# Pairing a minibinder with the edge of a fish lectin

A phenylalanine sits at the very start of the target, CD209 antigen-like protein E from Notothenioidei, and a 64-residue minibinder was modelled with several side chains gathered around its ring. All structures and binding effects described here were predicted; none were measured.

Target sequence: MFGSSCYFFSTQRRSWDDGRRDCEKRGADLVIIDSRQEQAFLTGFSPAAWVGMTDREREGTWVWVDGTPVNRQSLLWAPGQPDDSLGGEDCGDLRTMTQFLGLNDVNCIVRLQWICEKSLTEL

Starting binder: DDDDDYKIIVFRFKDKETGDIYYYMVEIVSKDNLKVTPMLGSGGKFPYSEEEIEKLAKKVLEEQ

The two are predicted to dock like this:
Amino acid sequence: MFGSSCYFFSTQRRSWDDGRRDCEKRGADLVIIDSRQEQAFLTGFSPAAWVGMTDREREGTWVWVDGTPVNRQSLLWAPGQPDDSLGGEDCGDLRTMTQFLGLNDVNCIVRLQWICEKSLTEL
Amino acid sequence: DDDDDYKIIVFRFKDKETGDIYYYMVEIVSKDNLKVTPMLGSGGKFPYSEEEIEKLAKKVLEEQ
């Protein structure tokens, strides 16, 4: 019938790992964005928010928190992003600033709001 | 324990037959007072009533 999920939008700011840990406490994980339409929808809820992508395991290779590869062409990145010059511990965030719109890579220790996604296992 | 830091839950439903996607925003006004707003739907007609979504939201909140 329906594939169903829900999103939780944090009001606090934490590191990527702490945000992820909070999602896990709720039976969720940091959001995985599957389409431009999903990205556009989520962009309207926070000026900057962690999403479930990182290149920490292999520099330059972006993966979602479920281990699947990030399809860089399917989503909108902020101008010049992702940027190889930021060093080895980068995580992905979603920005809505007027001149910096799209996905962005930021050092994972920066404190940002975050978005959790939970799959609902319906009957 | 820290669930009062989340004021909004958004439900996303994708119809497996048509591919239509429906969103409902649930605002947590108080512990037992939830406000449901249908938001964005590709099909135009929303498949669940606000009461049904409120029930689901309460179940999700209890499971945390």

The binder's first strand paired with the target strand that includes F2, C6, Y7 and F8, while the preceding binder loop lay beside target W114. Each design below was compared with the parent sequence, meaning the best so far. Residues belong to the binder unless labelled as the target's.

## The aromatic edge

The first design was D2→E + Y22→E + L56→Q + Q64→A. Y22 had rested against target F2, and Q64 had met target F8 and hydrogen-bonded to target R26. D2 and L56 had only grazed the target. In this model, the replacements appeared to leave the binder worse at binding. E22 lost the ring contact, and A64 still touched target R26 but without the bond. Either loss could have contributed.

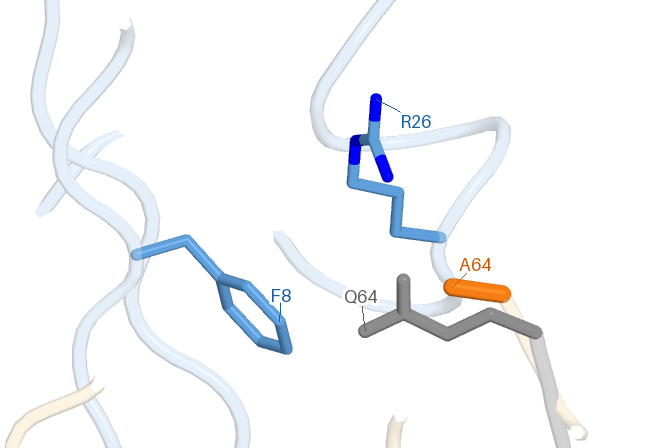
Q64→A beside target F8 and R26, with the old side chain gray, the new one orange and target residues blue. In every panel, a dashed line is a polar contact in that particular model; the discussion ignores those that don't recur across predictions.

I9→M + R12→M + Y22→H changed residues that had touched target C6 and F8, target Y7, and target F2, respectively. My read was probably no real difference in affinity. M9 kept its neighbours, whereas M12 left target Y7 and H22 only brushed target F2. M12 retained the backbone bond to target S5, which may have mattered more than the side chain.

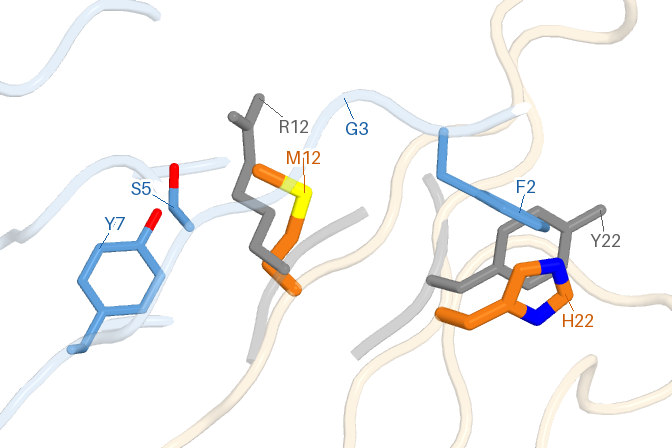
R12→M + Y22→H with target F2, S5 and Y7.

In F13→W + K14→E + M39→I + Y48→F, the old F13 and Y48 had flanked target F2, K14 had paired with target G3, and M39 had spanned target F41 and F45. Bearing these replacements, the binder was predicted to bind less strongly. W13 and E14 kept their contacts, but I39 reached only target F41, and both F48 and Y22 loosened from target F2. A disturbed aromatic cluster was one possible cause.

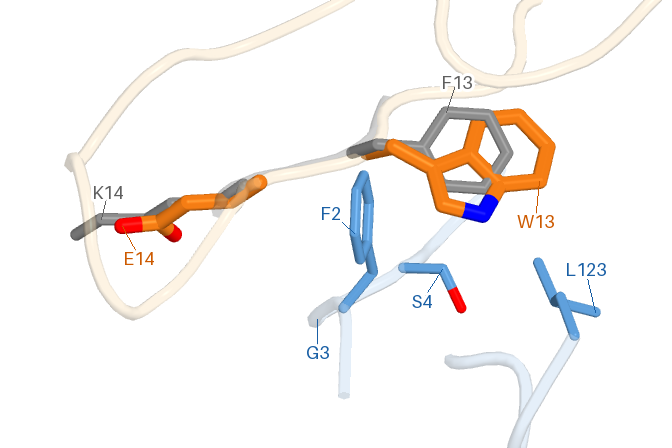
F13→W + K14→E near target F2, G3 and S4.

## The paired strand

R12→W + K16→R + M25→L altered the residue over target Y7, a loop residue backbone-bonded to target M1, and a faint contact with target F45. The result was likely a far poorer binder than the parent sequence. W12 added a contact with target F41, yet R16 lost target M1 and M39 lost target F45. The bulky indole may have crowded the interface, a reminder that an extra contact need not help.

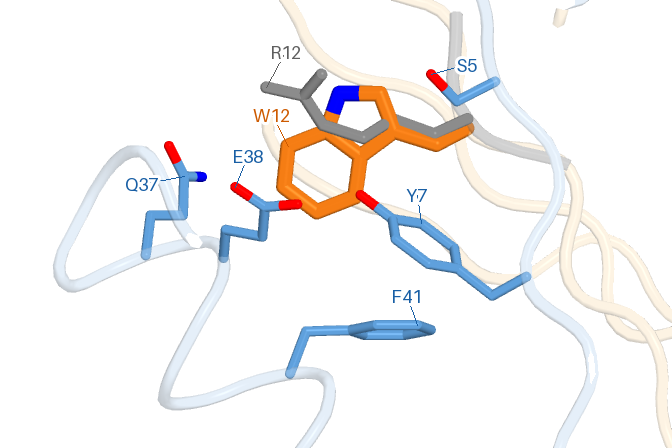
R12→W among target S5, Y7, E38 and F41.

Next came D3→T + I8→Y + I9→L + K14→E. D3 had been free, I8 had skimmed target Y7, F8 and F9, and I9 and K14 had belonged to the paired strand. In the model, the binder appeared no better or worse. Y8 gained a backbone bond to target F9 and touched that ring and target F45, while L9 and E14 preserved the old contacts. The contacts did not explain why no benefit followed.

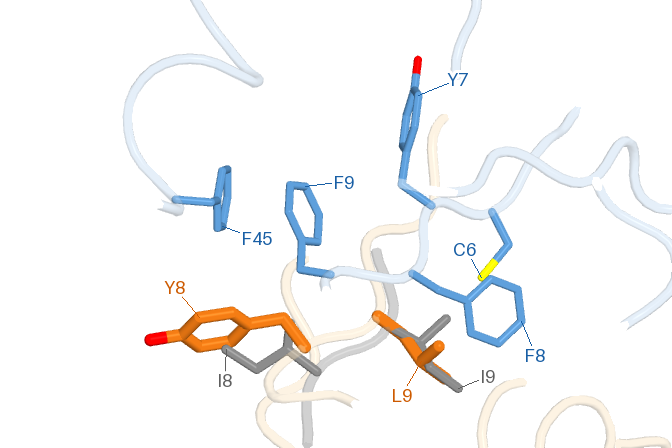
I8→Y + I9→L against target C6, F8, F9 and F45.

## The loop by the tryptophan and the neighbouring strand

D5→I + I9→L + K14→T + K16→L included both ends of the interface. D5 had hydrogen-bonded through its backbone to target T11, and K16 had lain against target M1 and F2. I9 and K14 had held their original strand contacts. I read this as a probable gain in affinity, and it became the parent sequence. I5 kept its bonds and added target W114, L16 added target G3, and the D4 backbone reached target T11. Exchanging charges for hydrocarbon beside aromatic rings plausibly helped, though no replacement was tested alone.

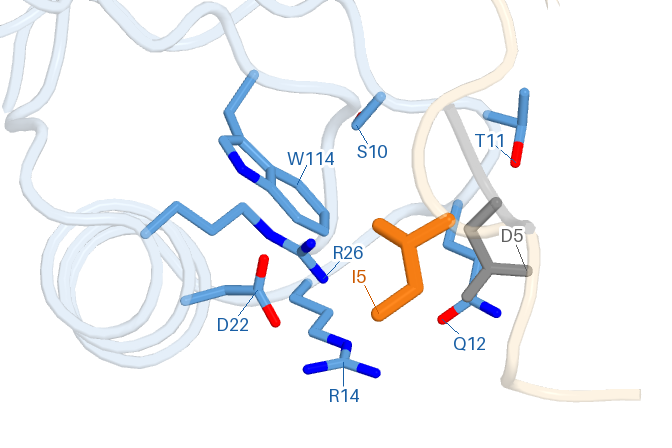
D5→I near target T11, Q12 and W114.

I8→R + R12→P + M39→L + Y48→L followed. I8 and R12 had made backbone bonds to target F9 and S5, M39 had covered target F41 and F45, and Y48 had met target F2. This binder was predicted to bind much less strongly, and it could not be placed reliably on the target. Proline lacks the amide hydrogen used in strand pairing, making P12 the leading suspect.

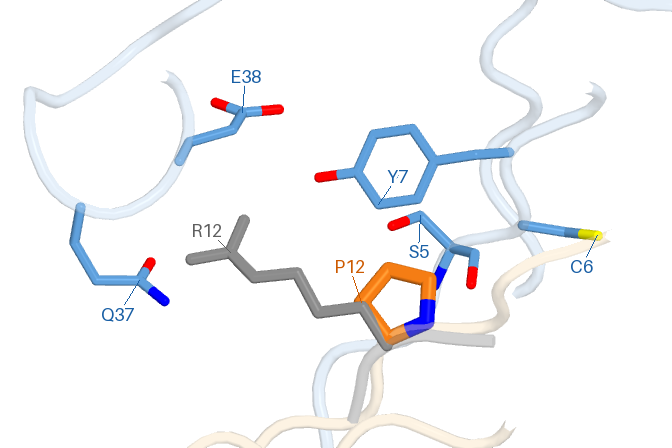
R12→P, laid onto the parent's pose, beside target S5, C6 and Y7.

I5→Y + V10→Q + T14→R + L16→R included the central V10, which had nestled among target Y7, F9, F41 and F45. I5, T14 and L16 had touched target W114, G3 and F2, respectively. The design was likely far poorer than its parent. Y5 gained contacts, including a hydrogen bond to target R14, but Q10 lost side-chain contact with target Y7 and F45, and M39 left both its rings. A polar amide probably suited this hydrophobic patch badly.

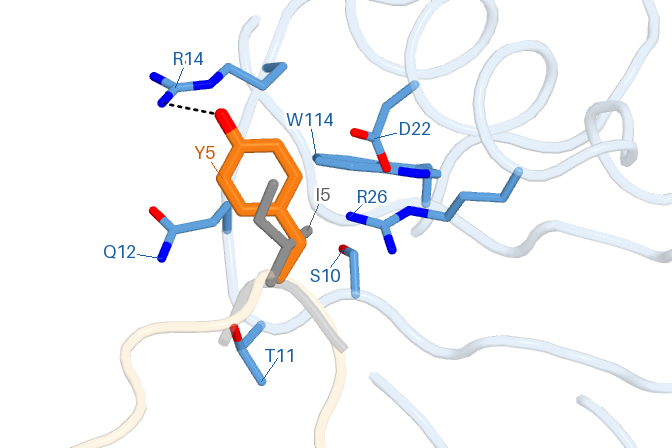
I5→Y with target T11, R14, D22 and W114.

I5→L + M39→V + Y48→F made conservative changes at contacts with target W114, target F41 and F45, and target F2. Modelled binding appeared essentially unchanged. L5 traded target W114 for target Q12, V39 kept only target F41, and F48 stayed on target F2. These positions seemed to allow some variation in hydrophobic shape.

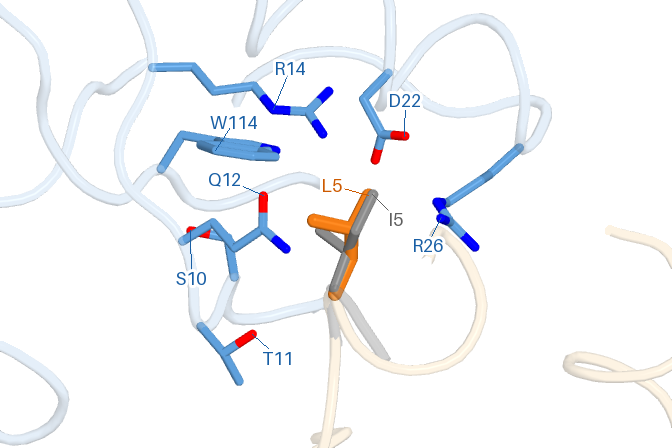
I5→L near target T11, Q12 and W114.

In Y6→E + I8→V + R12→A + M39→E, the most connected residue was Y6. It had lain among target F8, F9, S10, R26 and C116 and hydrogen-bonded to target D22 and W114. I8 and R12 had paired with the target strand, and M39 had covered target F41 and F45. My read was a probable loss in affinity. E6 formed a salt bridge with target R26 but gave up most of the pocket. The loop's bonds to target T11 vanished, as did the V8 backbone bond and the contacts at position 39. One salt bridge apparently could not compensate.

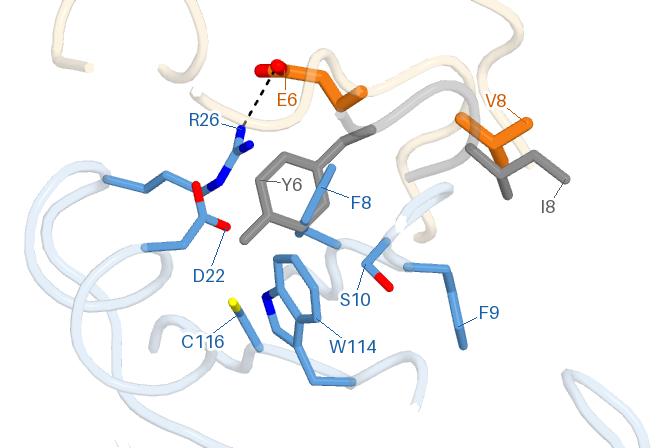
Y6→E + I8→V with target F8, F9, D22, R26 and W114.

I5→N + I8→H + L16→F replaced aliphatic residues that had met target W114, F9 and F2, respectively. The binder was expected to bind less strongly. N5 added a hydrogen bond to target D22 and F16 kept its neighbours, but H8 lost the backbone bond and Y48 slipped off target F2. Those losses may have outweighed the new bond.

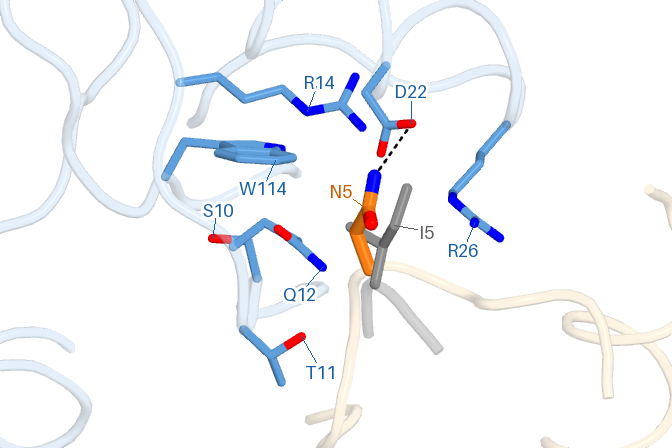
I5→N beside target T11, D22 and W114.

## The strand's ends and their surroundings

Before I8→T + L40→Y + Y48→F, I8 had bonded to the backbone of target F9, L40 had made no lasting contact, and Y48 had touched target F2. This was likely a better binder, and it became the parent sequence. T8 kept the bond and settled against target F9, F48 stayed on target F2, and Y23 met target Q37, which Y40 grazed. M39 lost target F45. Threonine's branched side chain suits strands and may have helped, but its share could not be separated.

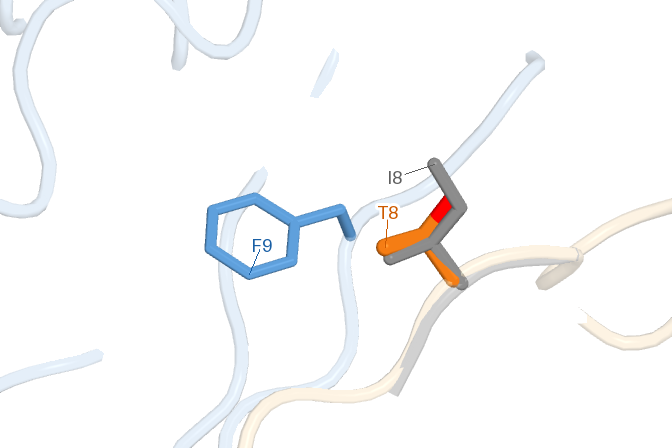
I8→T against target F9.

D1→S + R12→K + D15→E + L16→P altered a glancing contact with target Q12, the contact with target Y7, and two residues beside target F2. The model left the binder no better or worse. K12 and E15 kept their contacts, while P16 touched only target M1, without the backbone bond. Proline was perhaps tolerated here because it lay beyond the strand.

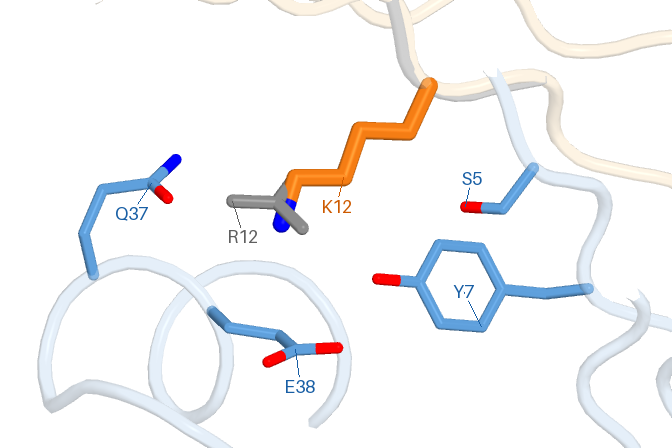
R12→K with target S5, Y7 and E38.

D2→S + D4→S + D15→N removed acidic groups. D2 had brushed target R14 and R26, the D4 backbone had bonded to target T11, and D15 had touched target F2. I saw probably no real difference in affinity. S2 was free, while S4 and N15 preserved their contacts, suggesting that these charges contributed little.

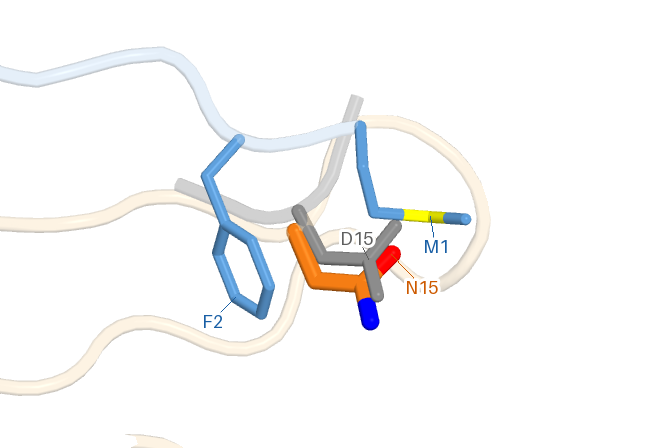
D15→N beside target M1 and F2.

D2→P + Y6→V + L16→E + P47→E changed the loosely held D2, the tyrosine in the pocket by target W114, and two neighbours of target F2. The binder was predicted to bind less strongly. E16 and E47 still touched target F2, but V6 retained only target F8, and the loop lost backbone bonds to target T11. As with E6, losing the tyrosine seemed to unsettle the loop.

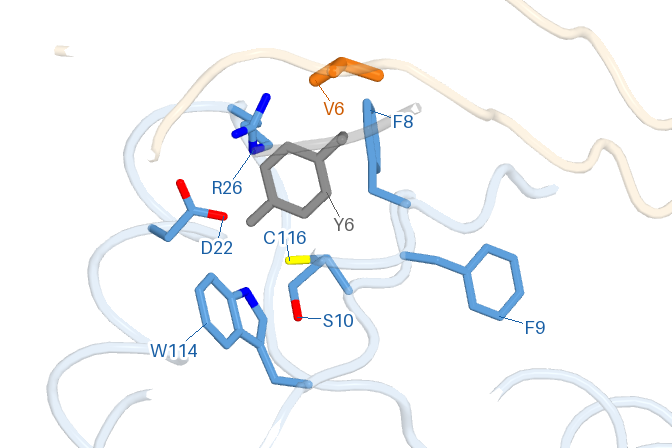
Y6→V among target F8, D22, R26 and W114.

D2→S + D4→S + D15→N + M39→V revisited the same aspartates along with M39, which had touched target F41. It was likely on par with the parent sequence. V39 kept that contact, while S4 lost its bond to target T11. The design differed from the earlier neutral one only by V39, so a short hydrophobe seemed sufficient there.

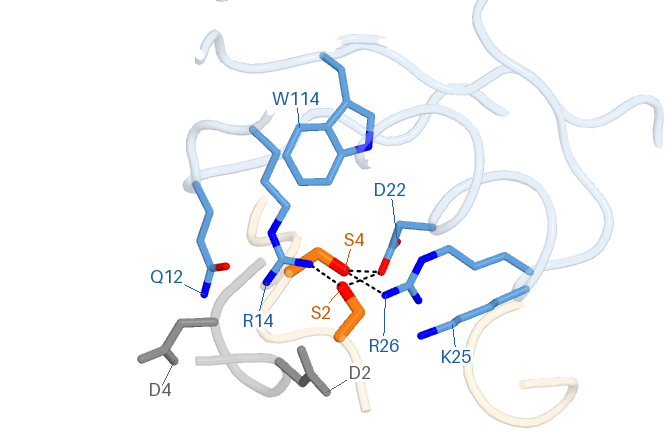
D2→S + D4→S, with the old binder laid onto the new pose, near target Q12, R14 and R26.

R12→K + Y22→R + P47→A changed the residue on target Y7 and two that had bordered target F2. Modelled binding appeared worse. K12 gained a salt bridge to target E38, but R22 and A47 both left target F2, and Y23 lost target Q37. Since K12 had been tolerated earlier, exposing target F2 was the likelier cause.

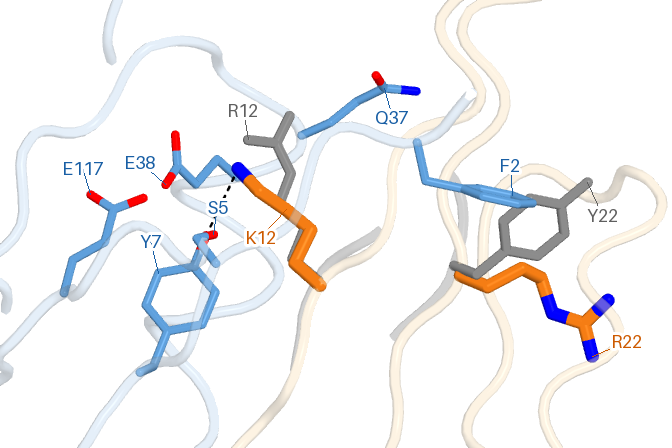
R12→K + Y22→R with target F2, Y7 and E38.

D2→S + D15→N + E17→K involved the faint contacts of D2, the contact of D15 with target F2, and the unengaged E17. My read was probably no change in affinity. S2 hydrogen-bonded to target R26, N15 stayed on target F2, and K17 remained free. Peripheral charge again seemed to matter little.

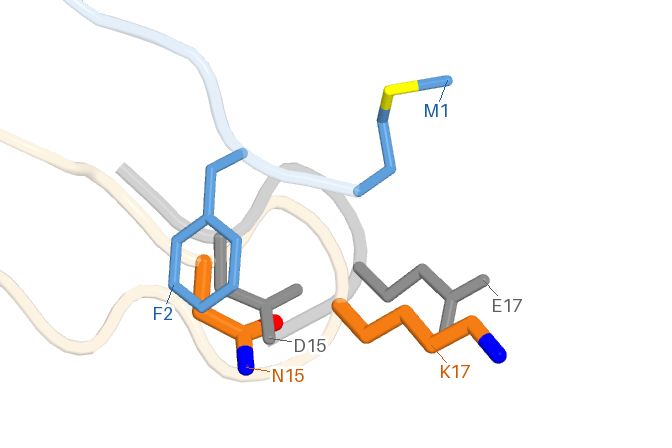
D15→N + E17→K near target M1 and F2.

## What the target wants

The best design carried D5→I + I8→T + I9→L + K14→T + K16→L + L40→Y + Y48→F. It was predicted to bind far better than the start, with a confidently modelled interface.

Final binder: DDDDIYKTLVFRFTDLETGDIYYYMVEIVSKDNLKVTPMYGSGGKFPFSEEEIEKLAKKVLEEQ

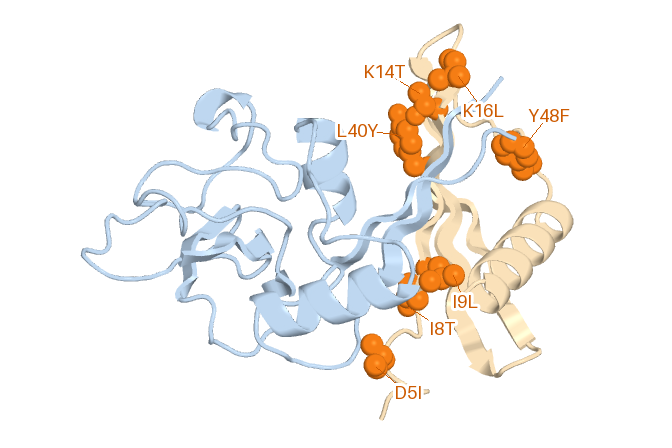
The final complex, with the target pale blue, the binder pale orange and side chains that differ from the start as orange spheres.

The predictions favored an unbroken strand, backbone-bonded to the target through binder positions 8, 10, 12 and 14. Its main anchors appeared to be Y6, whose ring and hydroxyl suited the pocket by target D22 and W114, and the small hydrophobic V10 among the target's aromatics. Target F2 was best surrounded by F13, L16, Y22, P47 and F48. An aliphatic residue at 5, threonine at 8 and a hydrophobe at 39 completed the favored pattern, while the outlying charges were flexible.

Because replacements came in groups, the warnings remain inferences. The predictions disfavored losing Y6, a polar residue at 10, proline or tryptophan at 12, and a charge at 22. New salt bridges did not make up for lost aromatic packing.